Researcher: Which surface of the target does this antibody Fv cover? The target is a winged helix-turn-helix domain-containing protein from Micrococcales.

Target sequence: MPEDTTLHVGRCVLDPVARELTCDGEPVQLSPRELQLAHLLMSHADRVVTRREALEAVWGSAARENVLDVYIRYLRARLGADAIATARGIGYRFLG

Starting heavy and light chains: VH: QVQLQESGPGLVAPSQSLSITCTVSGFSLSKYEMNWVRQPPGKGLEWLGMIDSYGFTFYNSALKSRLSISKDNSKSQVFLKMNSLHTDDTARYYCAREYNSAFSYWGQGTTLTVSS VL: DIVLTQSPASLSASVGETVTITCRASGNILDLLAWYQQKQGKSPQLLVYSSSNLADGVPSRFSGSGSGTQYSLKINSLQPEDFGSYYCQHSLDLPPTFGGGTKLEIK

Modeller: It covers the target's helical stretch from P32 to H39, nearby P16 and R19, and the helix-loop-helix segment from W59 to Y71. Numbering runs sequentially along each chain, without an antibody scheme. All structures and binding changes here are computed, and none is confirmed by measurement.

Researcher: What does light-chain L to F at position 32, in CDR-L1, do?

Modeller: The variant is a far poorer predicted binder. Both side chains lie against target W59, A63 and V67, so the contacts don't explain it. The rigid ring may fit less comfortably.

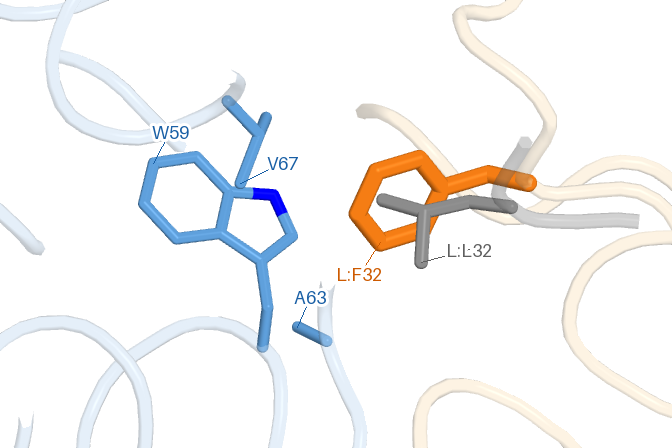
Light-chain L to F at position 32 by target W59, A63 and V67, with the old side chain gray, the new orange and target residues blue. These views use one predicted model apiece and draw its polar contacts as dashes; the text counts only contacts that most of the models share.

Researcher: And light-chain L to I at position 92, in CDR-L3?

Modeller: Predicted binding is about level. Isoleucine keeps the packing on target Y71 and the backbone hydrogen bond to W59, adding another to Y71. Either isomer seems to serve, and the parent sequence keeps leucine.

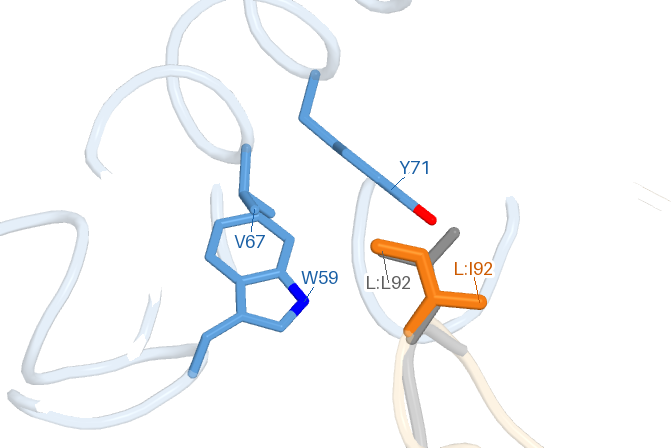
Light-chain L to I at position 92, with target W59, V67 and Y71.

Researcher: Next door, light-chain D to I at position 93?

Modeller: That gives a much poorer predicted binder. Aspartate hydrogen-bonds to target S31, Y71 and the backbone of R33, at the start of a helix, where a negative charge is often welcome. Isoleucine's side chain cannot make such bonds, and the variant has no reliable docking arrangement.

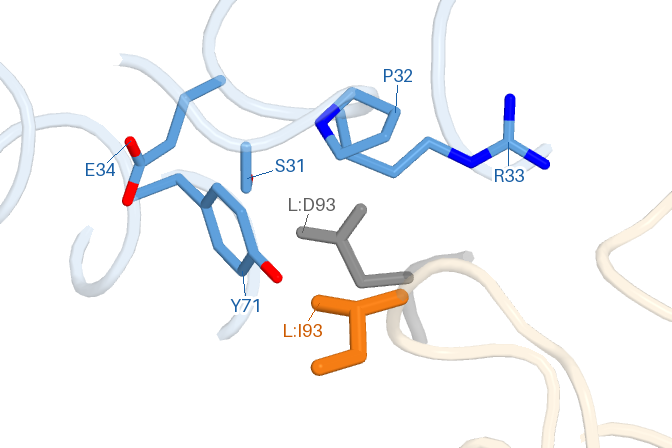
Light-chain D to I at position 93, overlaid on the parent's pose, with target S31, R33 and Y71.

Researcher: What about light-chain L to Y at position 94, also in CDR-L3?

Modeller: This is a better predicted binder and becomes the parent sequence. Leucine touches only target P32, while tyrosine also reaches R33, and light-chain S91 gains a backbone hydrogen bond to R33. An aromatic face plausibly suits both the proline ring and the arginine.

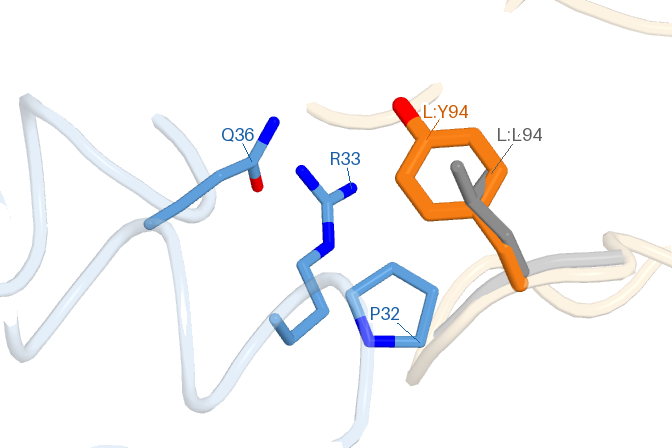
Light-chain L to Y at position 94, with target P32, R33 and Q36.

Researcher: Suppose heavy-chain D to Y at position 52 comes with light-chain Y to M at position 49 and L to W at position 92?

Modeller: Together they make a far poorer predicted binder. In CDR-H2, Y52 trades a hydrogen bond to target Q36 for packing and a bond to P32's backbone. Framework M49 loses target A62. W92 spreads over V67, V70, Y71 and Y74 but drops the backbone bond to W59. Heavy-chain E33 also loses its salt bridge to target R33. No single replacement can be blamed.

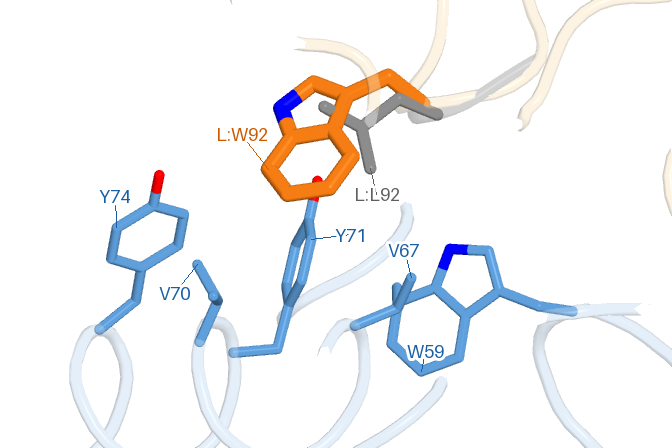
Light-chain L to W at position 92, with target W59, V67, V70, Y71 and Y74.

Researcher: How about heavy-chain Y to I at position 54 and T to A at position 57, both in CDR-H2, plus light-chain D to K at position 93?

Modeller: Again the predicted binder is much poorer. In the parent sequence, Y54 rests on target H39, T57's backbone bonds to R19, and D93 holds its polar network. The variant cannot be placed with confidence. A positive lysine beside target R33 is a plausible culprit, though it isn't isolated.

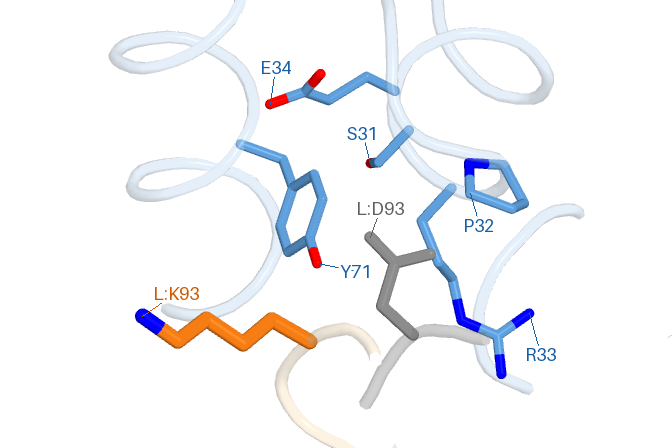
Light-chain D to K at position 93, with target S31, R33 and Y71.

Researcher: And light-chain Y to W at position 94?

Modeller: Tryptophan yields a far poorer predicted binder. It touches target P32 and R33 just as tyrosine does, leaving the drop unexplained. The double ring may be too bulky.

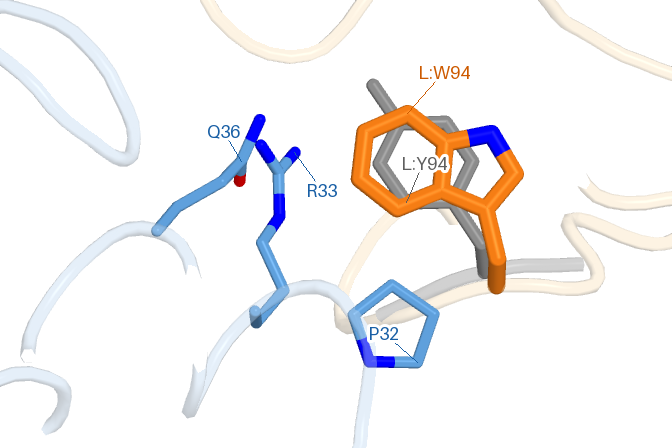
Light-chain Y to W at position 94, with target P32, R33 and Q36.

Researcher: What of three light-chain replacements: L to I at position 32, S to Y at position 91 and D to S at position 93?

Modeller: The combination is a much poorer predicted binder. I32 keeps leucine's partners, and Y91, in CDR-L3, keeps the backbone bond to target R33. S93, however, loses aspartate's hydrogen bonds and only grazes R33 and Y71. That loss is a likely contributor, and heavy-chain E33's salt bridge goes too.

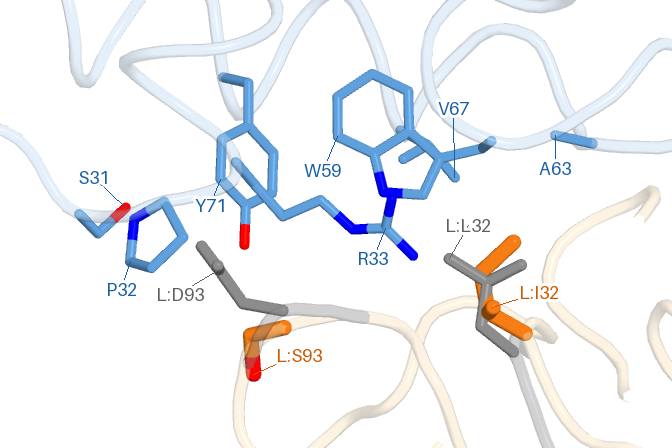
Light-chain D to S at position 93 and L to I at position 32, with target S31, R33, W59, V67 and Y71.

Researcher: Back in CDR-H2, heavy-chain F to S at position 56?

Modeller: It is neither a better nor a poorer predicted binder. Phenylalanine covers target P16, R19, L35 and H39. Serine gives up most of that but hydrogen-bonds to R19 and V17's backbone, which may compensate. Phenylalanine stays.

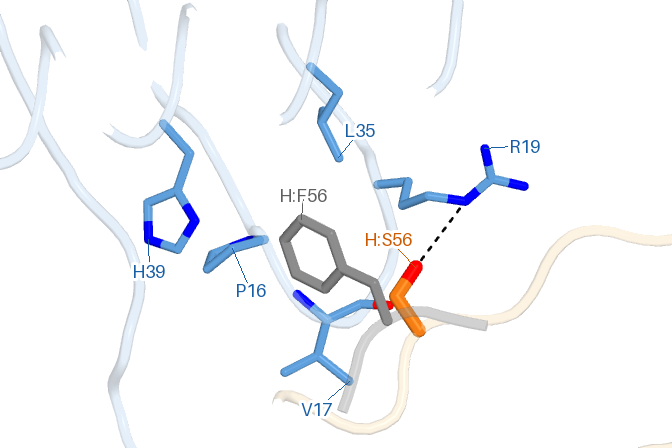
Heavy-chain F to S at position 56, with target P16, V17, R19, L35 and H39.

Researcher: And heavy-chain F to W at position 56?

Modeller: Here we get a better predicted binder, which is carried forward. Tryptophan keeps phenylalanine's partners, adds target Q36 and hydrogen-bonds to P16's backbone, while heavy-chain Y54 gains contact with P16. The patch appears to suit a broad ring bearing a hydrogen-bond donor.

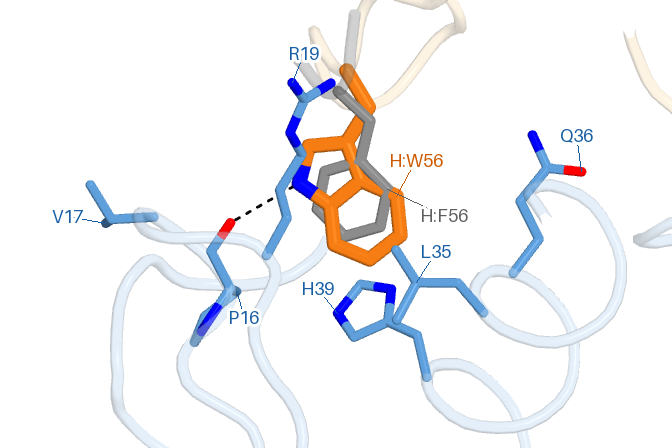
Heavy-chain F to W at position 56, with target P16, R19, L35, Q36 and H39.

Researcher: What happens with heavy-chain W to F at position 56, plus light-chain L to E at position 32 and Y to L at position 94?

Modeller: The result is a far poorer predicted binder. F56 loses target L35, Q36 and the bond to P16, and L94 loses R33. E32 forms a salt bridge with target R64 but abandons W59 and A63. Two helpful replacements are undone at once, so the glutamate's own effect is unclear.

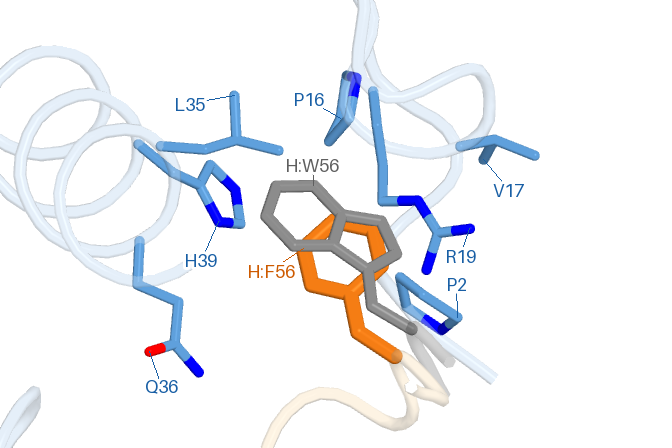
Heavy-chain W to F at position 56, with target P16, R19, L35, Q36 and H39.

Researcher: Take heavy-chain S to T at position 30 and E to D at position 33, in CDR-H1, with Y to L at position 54.

Modeller: Predicted binding hardly moves, and the parent sequence stands. Position 30 has no lasting contact either way, and E33, by now only brushing target R33 and Q36, loses touch as aspartate. L54 gives up tyrosine's contacts with target P2, D4 and P16 and just skims H39. These contacts seem dispensable.

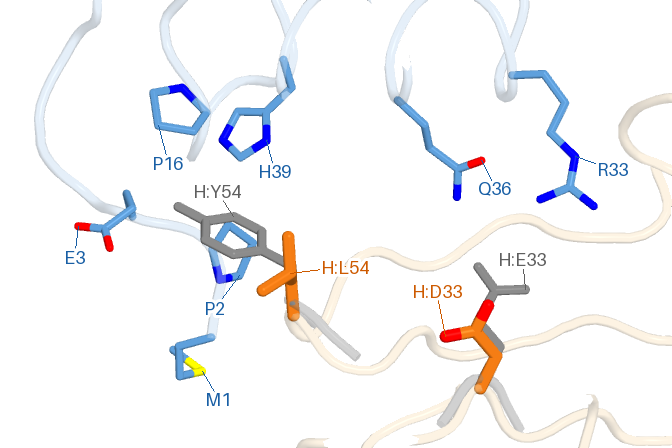
Heavy-chain Y to L at position 54 and E to D at position 33, with target P2, P16, R33, Q36 and H39.

Researcher: Light-chain S to D at position 52, in CDR-L2?

Modeller: It is an equivalent predicted binder and isn't kept. Serine has no stable contact, whereas aspartate forms a salt bridge with target R64. Such a pairing may gain little if water competes for both charges.

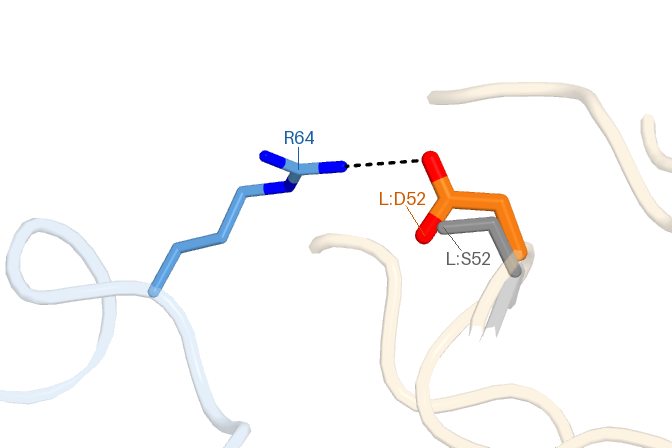
Light-chain S to D at position 52, with target R64.

Researcher: Heavy-chain T to S at position 57?

Modeller: The prediction is essentially unchanged, so threonine remains. Both bond to target R19 through their backbone, which probably makes the methyl group unimportant.

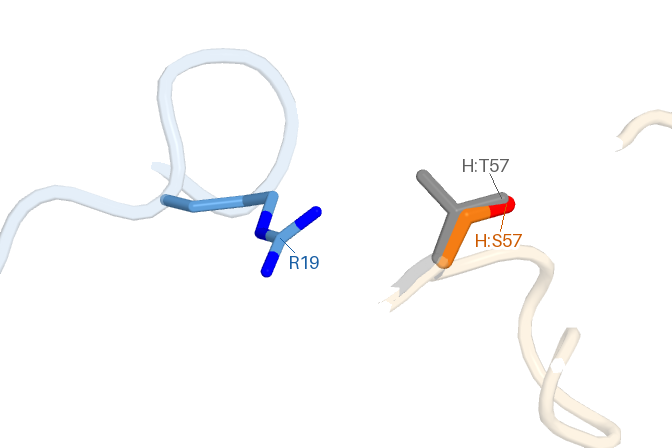
Heavy-chain T to S at position 57, with target R19.

Researcher: What does light-chain D to E at position 93 do?

Modeller: It makes a poorer predicted binder. Glutamate keeps the hydrogen bonds to target S31, R33 and Y71 but stops packing on Y71, and heavy-chain E98 loses its salt bridge with R33. Length seems to matter as well as charge.

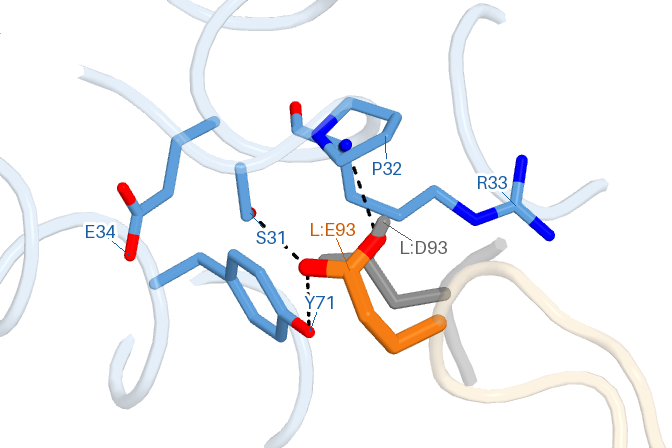
Light-chain D to E at position 93, with target S31, R33 and Y71.

Researcher: In CDR-H3, heavy-chain N to V at position 100?

Modeller: This variant is a poorer predicted binder. Asparagine hydrogen-bonds to target S61 and the backbone of S61 and A62. Valine merely leans on A62, probably leaving that loop's polar groups without a partner.

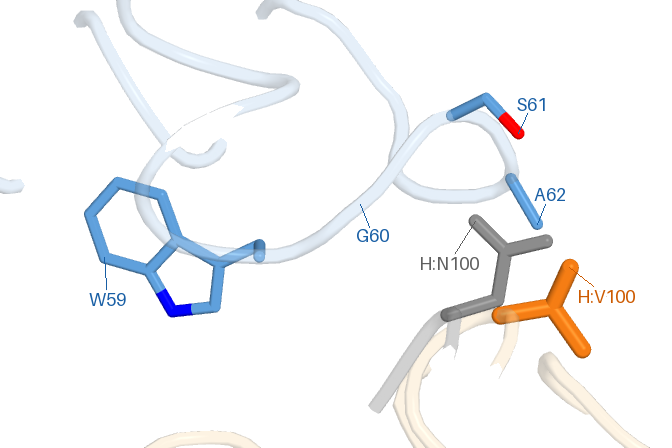
Heavy-chain N to V at position 100, with target G60, S61 and A62.

Researcher: How about heavy-chain S to T at position 30, with light-chain S to D at position 52 and S to G at position 91?

Modeller: That set is a better predicted binder and becomes the parent sequence. Neither T30 nor D52 holds a consistent contact. S91 had been only lightly touching target R33 and W59, whereas G91 makes a backbone hydrogen bond to R33. Heavy-chain N100 also gains packing on target G60 and A62. Glycine may let the loop settle closer, but no variant isolates it.

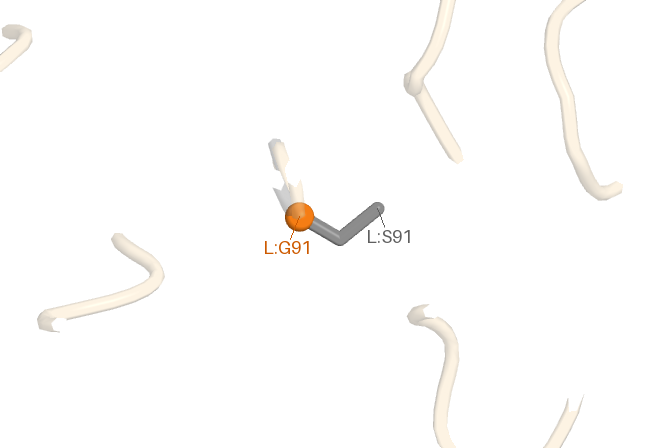
Light-chain S to G at position 91, with no target residue near enough to draw.

Researcher: And heavy-chain N to V at position 100 on this parent sequence?

Modeller: Once more it is a poorer predicted binder. Valine touches target A62 and A63 but loses G60 and the hydrogen bonds to the loop's backbone, again suggesting that a polar side chain belongs here.

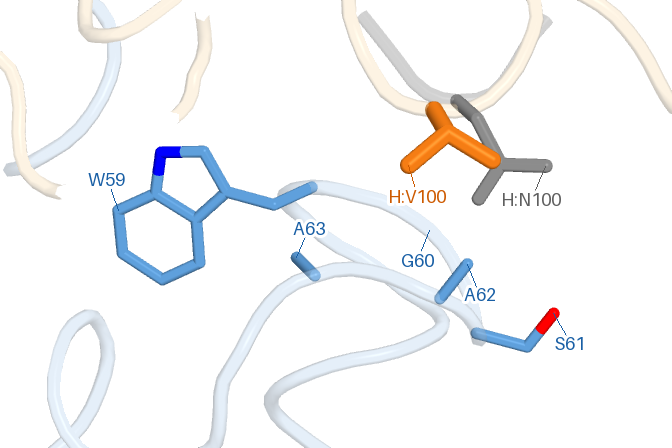
Heavy-chain N to V at position 100, with target G60, S61, A62 and A63.

Researcher: Which design comes out best overall?

Modeller: The one carrying heavy-chain T30 and W56 with light-chain D52, G91 and Y94. It is a far better predicted binder than the start, with a confidently modelled interface.

Its sequences: VH: QVQLQESGPGLVAPSQSLSITCTVSGFSLTKYEMNWVRQPPGKGLEWLGMIDSYGWTFYNSALKSRLSISKDNSKSQVFLKMNSLHTDDTARYYCAREYNSAFSYWGQGTTLTVSS VL: DIVLTQSPASLSASVGETVTITCRASGNILDLLAWYQQKQGKSPQLLVYSSDNLADGVPSRFSGSGSGTQYSLKINSLQPEDFGSYYCQHGLDYPPTFGGGTKLEIK

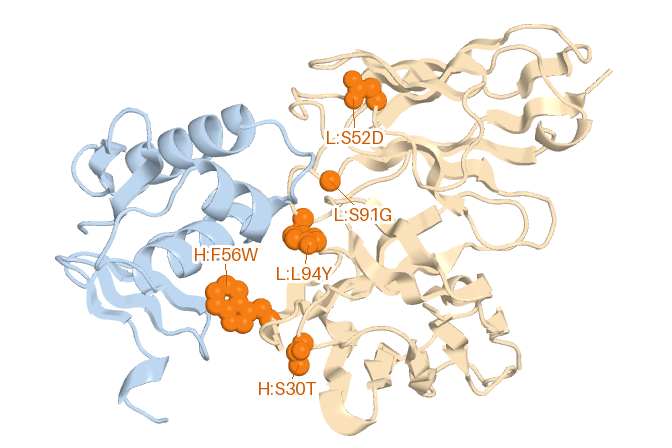
The whole final complex, target pale blue and binder pale orange, with side chains that differ from the start as orange spheres.

Researcher: So what does this target want from a binder?

Modeller: The predictions favor surrounding target R33 with light-chain D93, Y94 and the backbone of G91 and L92, plus heavy-chain E98. Light-chain position 93 needs a short acid, and 94 does best with tyrosine. They also favor light-chain L32 against target W59, A63 and V67, heavy-chain W56 across the patch from P16 to H39, and heavy-chain N100 bonding to the loop at S61 and A62.

They argue against larger rings at light-chain positions 32 and 94, lengthening or removing the acid at 93, and valine at heavy-chain position 100. An extra salt bridge to target R64 brings no predicted gain by itself.